Engineer: The surface to cover is a patch of helices and loops on a bacterial MGMT family protein, and the binder is a nanobody.

The target is: MSWDPVYKLVKQIPRGRVTTYGALAKALRLRGGARTAGRALAATPTGRGIPWHRVVGDRGKLLIPEPYASLQRKLLESEGVKIVEFRVDFAKHGWTPKGAAKKAKRNVGGKKKKTR

The starting nanobody is: QVQLAESGGGLVQAGGSLRLSCAASGRILFIYAMGWFRQAPGKERDFVAGIELLTGKTYYADSVKGRFTITRDNYKNTLYLQMDSLKPEDTAVYYCKGRVVGFMSSEYYDVWGQGTLVTVSS

Backbone model:
């Protein structure tokens, strides 16, 4: 199974911005949702410039354990991202890939519209 | 889960060279250290060489310093052991080891490959 679509999307996250595992999964329609996006990121090949550090949990929470937690924090801080109590301020630094966002006005009560 | 696969073993004459490879697959992002160990017949498994992946710092057993070189190809997610000036005493099964932290679980564990045989004839 190839995770290349995940890595292509992760490469689009701008420096100084973050997105969530859930937003990636929604944009790519990954079966298993955020957990599946997490598995793809855990398989990230090294040395290819894939900015895995720009992916965080719900409400900006940093989920990666040490020694990688410190690395993620250092990389984000070097990009101007402020981290308080293991959370990124998503209002300030959030980025949502196309296909993960709902339209500004809801026009089909609760059901997903992006597939038709 | 992380899987490690060694290759490059074989028969070589004393004074010769071999390069071992260890390909990592699966949940590889969270491997933070890798190394080579060897086990000669009837002996315990001994450390040969290691590397910390975040710092690049390397370590060698005294018996191989100056003859063996550990390197990592980050693009291929592959660990190498270049073995030069081989001696009959280097004959062993060589194992690749990875030290891994679990995603979201904070559990730390080791993963081993199945081994590759190196035979150095005199």
């Amino acid at each position: 199974m190839s995770w290349d679509p995940v890595y292509k999307l992760v490469k689009q996250i701008p420096r100084g911005r973050v997105t969530t595992y859930g937003a990636l999964a929604k944009a790519l329609r990954l079966r298993g949702g955020a957990r599946t996006a997490g598995r793809a990121l855990a398989a990230t090949p090294t040395g290819r410039g894939i900015p895995w550090h720009r992916v965080v949990g719900d409400r900006g929470k940093l989920l990666i354990p040490e020694p990688y937690a410190s690395l993620q924090r250092k990389l984000l801080e070097s990009e101007g991202v402020k981290i308080v109590e293991f959370r990124v301020d998503f209002a300030k630094h959030g980025w949502t890939p196309k296909g993960a966002a709902k339209k500004a006005k809801r026009n089909v009560g609760g059901k997903k519209k992006k597939t038709r | 889960q992380v899987q490690l696969a060694e290759s490059g073993g074989g028969l070589v004459q004393a004074g010769g060279s071999l390069r071992l490879s260890c390909a990592a697959s699966g949940r590889i992002l969270f491997i933070y250290a890798m190394g080579w160990f060897r086990q000669a017949p009837g002996k315990e498994r001994d450390f040969v060489a290691g590397i910390e992946l975040l710092t690049g710092k390397t370590y060698y057993a005294d018996s191989v310093k100056g003859r063996f070189t550990i390197t990592r190809d980050n693009y291929k997610n592959t660990l190498y052991l270049q073995m030069d000036s081989l001696k009959p005493e280097d004959t062993a099964v060589y194992y690749c080891k990875g030290r891994v932290v679990g995603f979201m679980s904070s559990e730390y564990y080791d993963v081993w490959g199945q081994g590759t045989l190196v035979t150095v004839s005199s």

Analyst: The patch includes the target's Y21, parts of A34 to T46, W52, and L63 to Y68. Numbering runs sequentially along each chain, without an antibody scheme. Every structure and binding effect here comes from a prediction model's assessment, not from measurement. Each design is compared with the best so far, the parent sequence.

Engineer: What about R27->E + L53->W, in the binder's CDR1 and CDR2?

Analyst: The start has no reliable placement, so neither old residue has known contacts. Computed binding goes up, and this becomes the parent sequence. The binder's E27 lies against the target's A42, while W53 only grazes Y68. Dropping a positive charge near the target's R39 may help, but the changes share the credit.

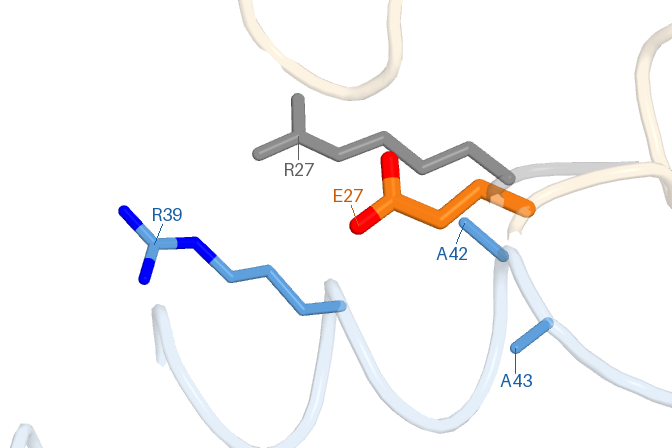
R27->E near the target's R39, A42 and A43, with the old side chain gray, the new one orange and target residues blue. Each close-up shows one of several predicted models, with close polar atoms joined by dashes; a bond that most other predictions lack is treated as absent in the text.

Engineer: And Y32->Q + F103->I?

Analyst: In CDR1, Y32 touches the target's P67; in CDR3, F103 rests on Y21, G38 and I64. The calculation favors the pair, and both carry forward. Q32 and I103 keep those partners, and I103 adds A42. The binder's M104 now reaches Y21, and its Y108 reaches E66. Isoleucine may fit against the helix better than a ring, though neither change is isolated.

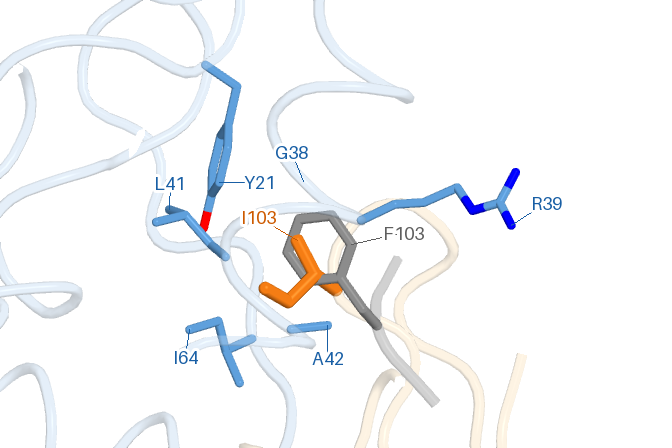
F103->I beside the target's Y21, G38, A42 and I64.

Engineer: What does R99->K do in CDR3?

Analyst: R99 has no consistent target contact. The design is expected to be a stronger binder and becomes the parent sequence. K99 makes no steady contact either, but M104 gains the target's R35, while Q32 loses P67 and I103 loses I64. The effect may be indirect, through loop shape; the contacts don't explain it.

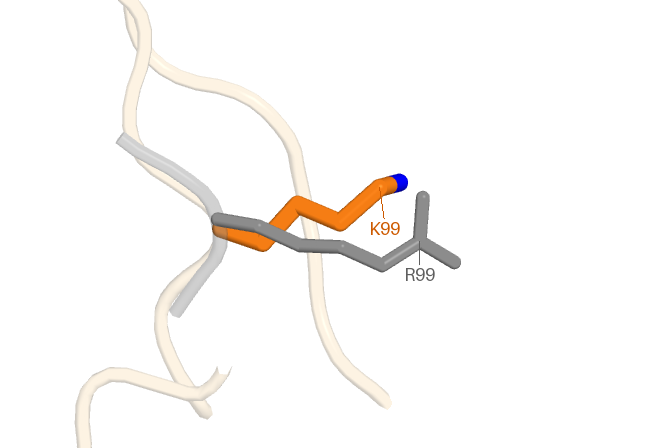
R99->K, with no target residue close enough to draw.

Engineer: How about L29->T in CDR1?

Analyst: L29 nestles against the target's A42, T44 and W52, and its backbone hydrogen-bonds to that of A42. Computed binding drops sharply, and the model cannot place the binder with confidence. Threonine is shorter and more polar, so it probably cannot fill leucine's hydrophobic niche.

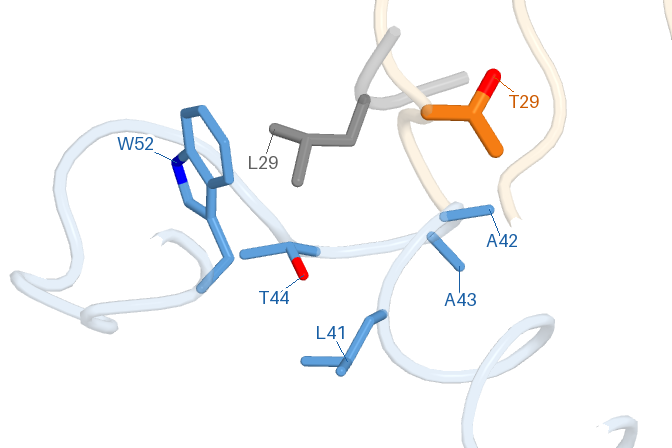
L29->T near the target's A42, T44 and W52.

Engineer: And its neighbor, with I28->F?

Analyst: I28 also forms a backbone hydrogen bond with the target's A42. By the model, this design is far less likely to bind, and no dependable pose emerges. Phenylalanine could make the same bond, so isoleucine's compact, branched side chain may matter for shaping the loop.

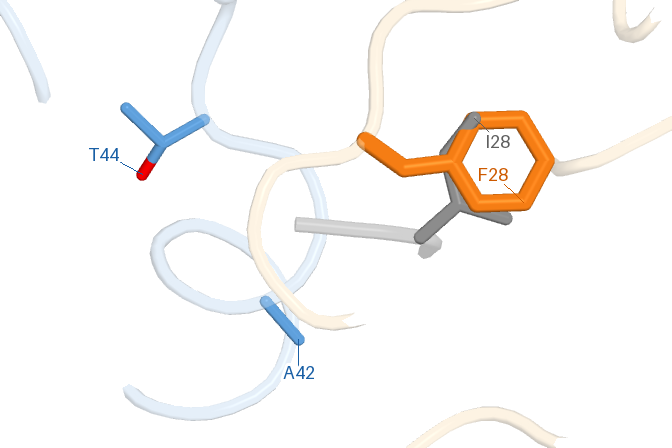
I28->F near the target's A42 and T44.

Engineer: What about I28->L + L29->S?

Analyst: Both old residues bond to the backbone of the target's A42, and L29 also meets T44 and W52. The calculation strongly disfavors the pair, leaving the placement uncertain. Serine, like threonine, probably leaves the niche underfilled, so the milder swap at 28 cannot be judged separately.

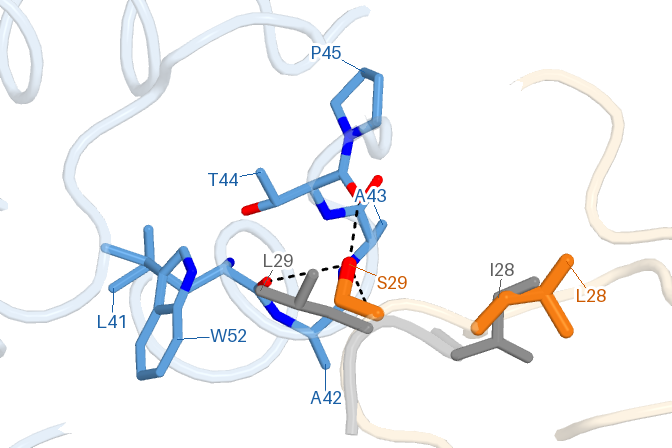
I28->L + L29->S near the target's A42, T44 and W52.

Engineer: What happens with E27->T?

Analyst: E27 lies against the target's R39 and A42. A much weaker binder is expected, with no convincing pose. Glutamate's length and negative charge plausibly suit the neighboring arginine, although no salt bridge is predicted. Threonine offers neither.

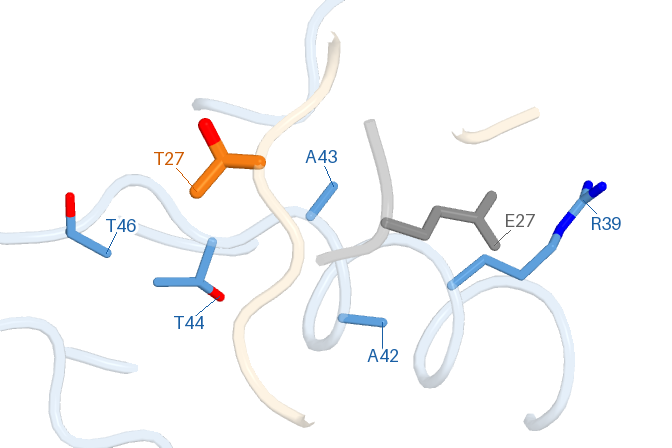
E27->T laid onto the parent pose, near the target's R39 and A42.

Engineer: And E27->R + I103->F, restoring the starting residues there?

Analyst: E27 contacts the target's R39 and A42, and I103 now sits on Y21, G38, A42 and L63. Computed binding goes far down. R27 only brushes A43, T44 and P45, while F103 trades L63 for L41 and I64. The binder's I28 and L29 lose their backbone bonds to A42. Charge repulsion, the bulky ring or both may be displacing CDR1.

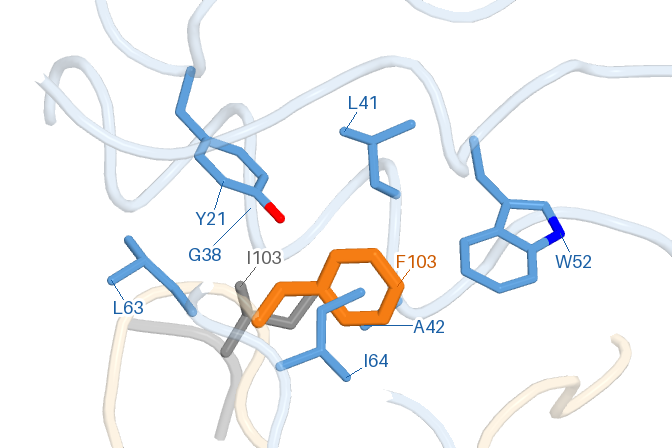
I103->F among the target's Y21, G38, L41, A42, L63 and I64.

Engineer: What of L29->T + I103->R?

Analyst: Both old side chains touch the target's A42, with L29 reaching W52 and I103 reaching Y21. The pair is heavily disfavored by the calculation, and no trustworthy pose remains. Arginine seems ill suited to a nonpolar spot near the target's R35 and R39, but L29->T is already very damaging alone.

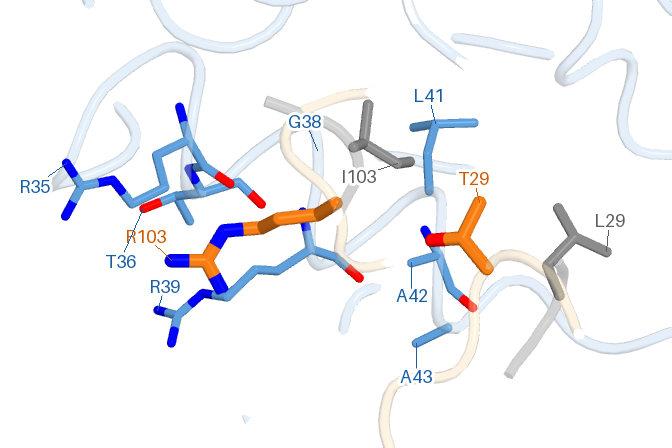
L29->T + I103->R laid onto the parent pose, near the target's R35, G38, R39 and A42.

Engineer: How does E27->W + M104->L fare?

Analyst: E27 rests on the target's R39 and A42, while M104 in CDR3 spans Y21, A34, R35 and L63. The model finds binding much less likely and cannot settle on a placement. Tryptophan removes the charge at 27, and branched leucine may lack methionine's flexible reach. Either could be responsible.

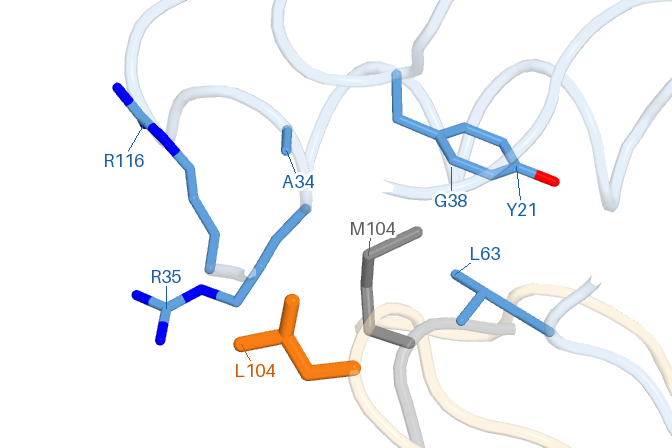
M104->L near the target's Y21, A34, R35 and L63.

Engineer: And L54->D + Y108->H?

Analyst: In CDR2, L54 covers the target's P67 and Y68. In CDR3, Y108 leans on P65 and E66 and hydrogen-bonds to the E66 backbone. Computed binding falls steeply, with no reliable pose. Aspartate is a poor partner for nonpolar rings, and histidine may be too short for tyrosine's bond, but their effects are not separable.

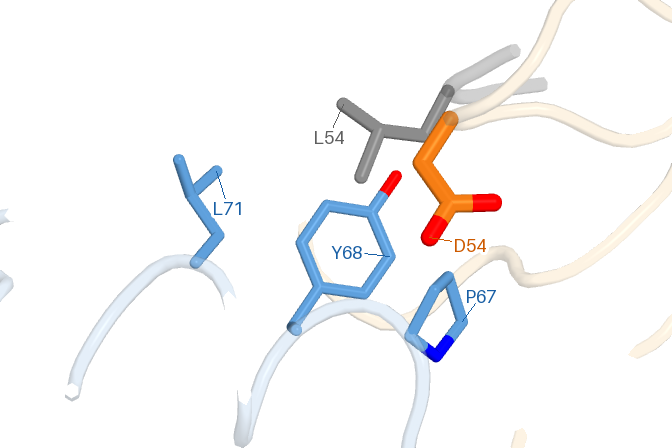
L54->D laid onto the parent pose, near the target's P67 and Y68.

Engineer: What about L29->F + A33->G in CDR1?

Analyst: L29 occupies the niche at the target's A42, T44 and W52, whereas A33 has no lasting contact. This is expected to be a far weaker binder, and its position is unresolved. The niche may need leucine's size as well as hydrophobicity, though glycine could also loosen the loop.

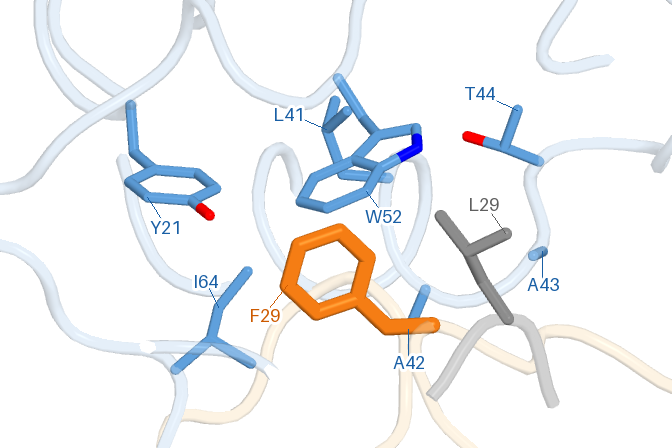
L29->F laid onto the parent pose, near the target's A42, T44 and W52.

Engineer: And I103->P + Y108->F?

Analyst: I103 contacts the target's Y21, G38, A42 and L63; Y108 contacts P65 and bonds to the E66 backbone. The calculation disfavors this by a wide margin. P103 touches only G38 and R39. F108 still lies on P65 and E66 but, lacking the hydroxyl, makes no hydrogen bond. The binder's S106 also loses its bond to the L63 backbone. Reduced packing and lost bonds may both contribute.

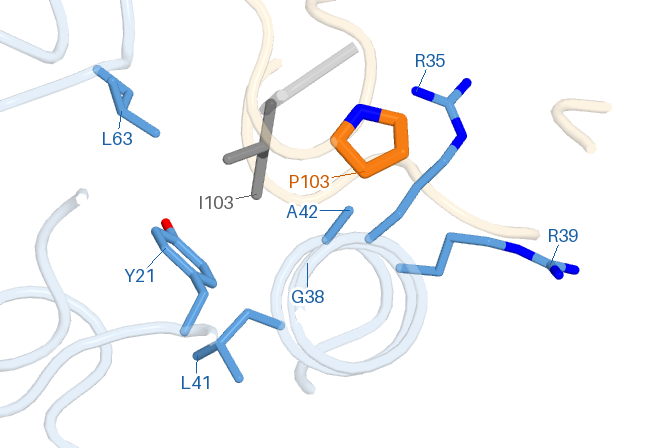
I103->P near the target's Y21, G38, R39, A42 and L63.

Engineer: What does G26->P do in CDR1?

Analyst: G26 just skims the target's A42 and A43. Computed binding goes down a long way. P26 has no steady contact, and the loop shifts: E27 leaves R39 and A42, I28 loses its A42 bond, and L29 gains a backbone bond with T44. Rigid proline probably cannot adopt the shape that glycine allows.

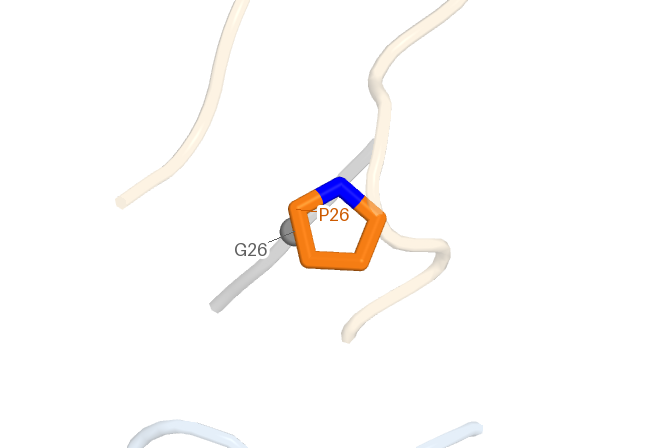
G26->P with the old binder laid onto the new pose and no target residue close enough to draw.

Engineer: How about G26->E + E27->S?

Analyst: G26 is in light contact with the target's A42 and A43, and E27 lies on R39 and A42. Binding is much less likely by the model, which finds no firm pose. Moving glutamate one position back does not appear to replace it at 27, though losing glycine may also hurt.

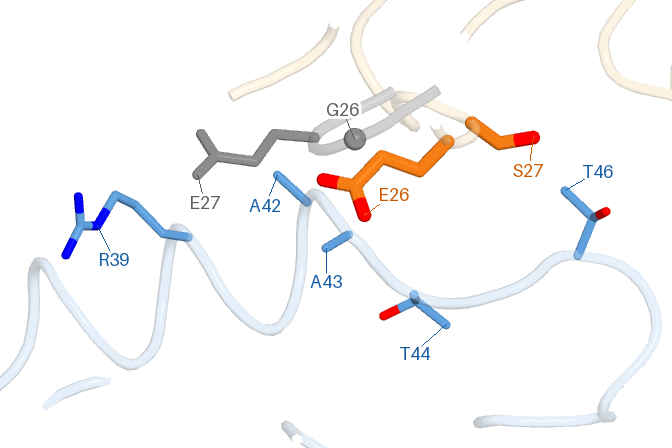
G26->E + E27->S laid onto the parent pose, near the target's R39, A42 and A43.

Engineer: And F30->H in CDR1?

Analyst: F30 sits among the target's W52, I64 and Y68. The calculation weighs heavily against the change, and the placement becomes unreliable. Histidine keeps a ring, but a smaller, more polar one, which likely suits this hydrophobic cluster poorly.

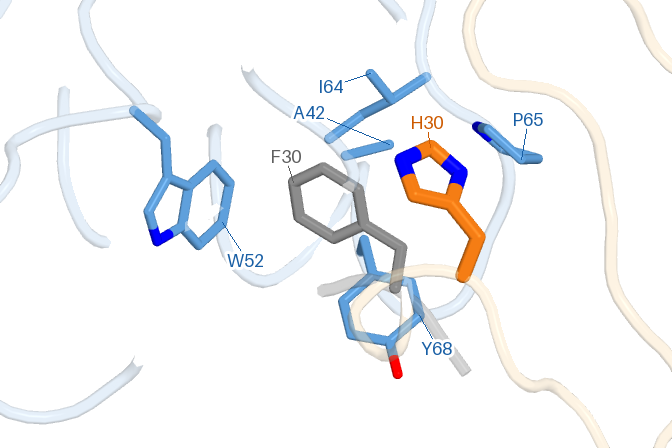
F30->H near the target's W52, I64 and Y68.

Engineer: Which design is best overall?

Analyst: The one carrying R27->E + Y32->Q + L53->W + R99->K + F103->I. It is expected to be a far stronger binder than the start, and its interface is confidently predicted.

Its sequence is: QVQLAESGGGLVQAGGSLRLSCAASGEILFIQAMGWFRQAPGKERDFVAGIEWLTGKTYYADSVKGRFTITRDNYKNTLYLQMDSLKPEDTAVYYCKGKVVGIMSSEYYDVWGQGTLVTVSS

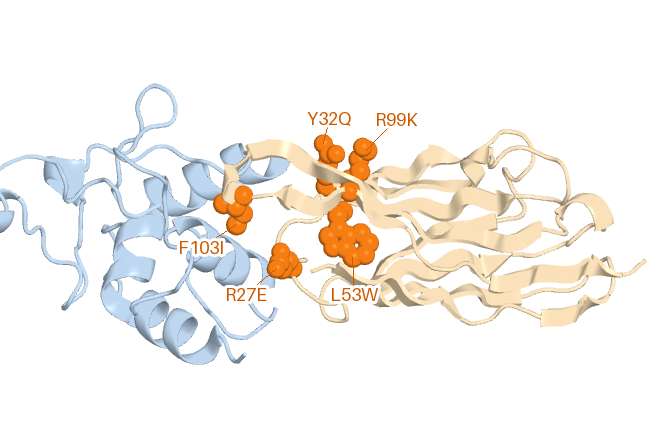
The final complex, with the target pale blue, the binder pale orange and side chains differing from the start as orange spheres.

Engineer: What does this target want from a binder?

Analyst: The predictions favor a CDR1 whose backbone bonds to the target's A42 through positions 28 and 29, and to Y68 through I31. Single changes support flexible glycine at 26, glutamate at 27 beside the target's R39, isoleucine at 28, leucine at 29 against W52, and phenylalanine at 30 among W52, I64 and Y68. Lysine is preferred to arginine at 99, for unclear reasons.

With less certainty, since they changed only in pairs, the predictions favor aliphatic I103 and flexible M104 against the target's Y21, hydrophobic L54 over P67 and Y68, and Y108 with its hydroxyl for the E66 backbone. The binder's V101 on P65 and S106 at the L63 backbone complete the modelled interface. The calculation suggests avoiding polar groups at the hydrophobic positions, extra bulk at 28, proline at 26, and loss of the acid at 27.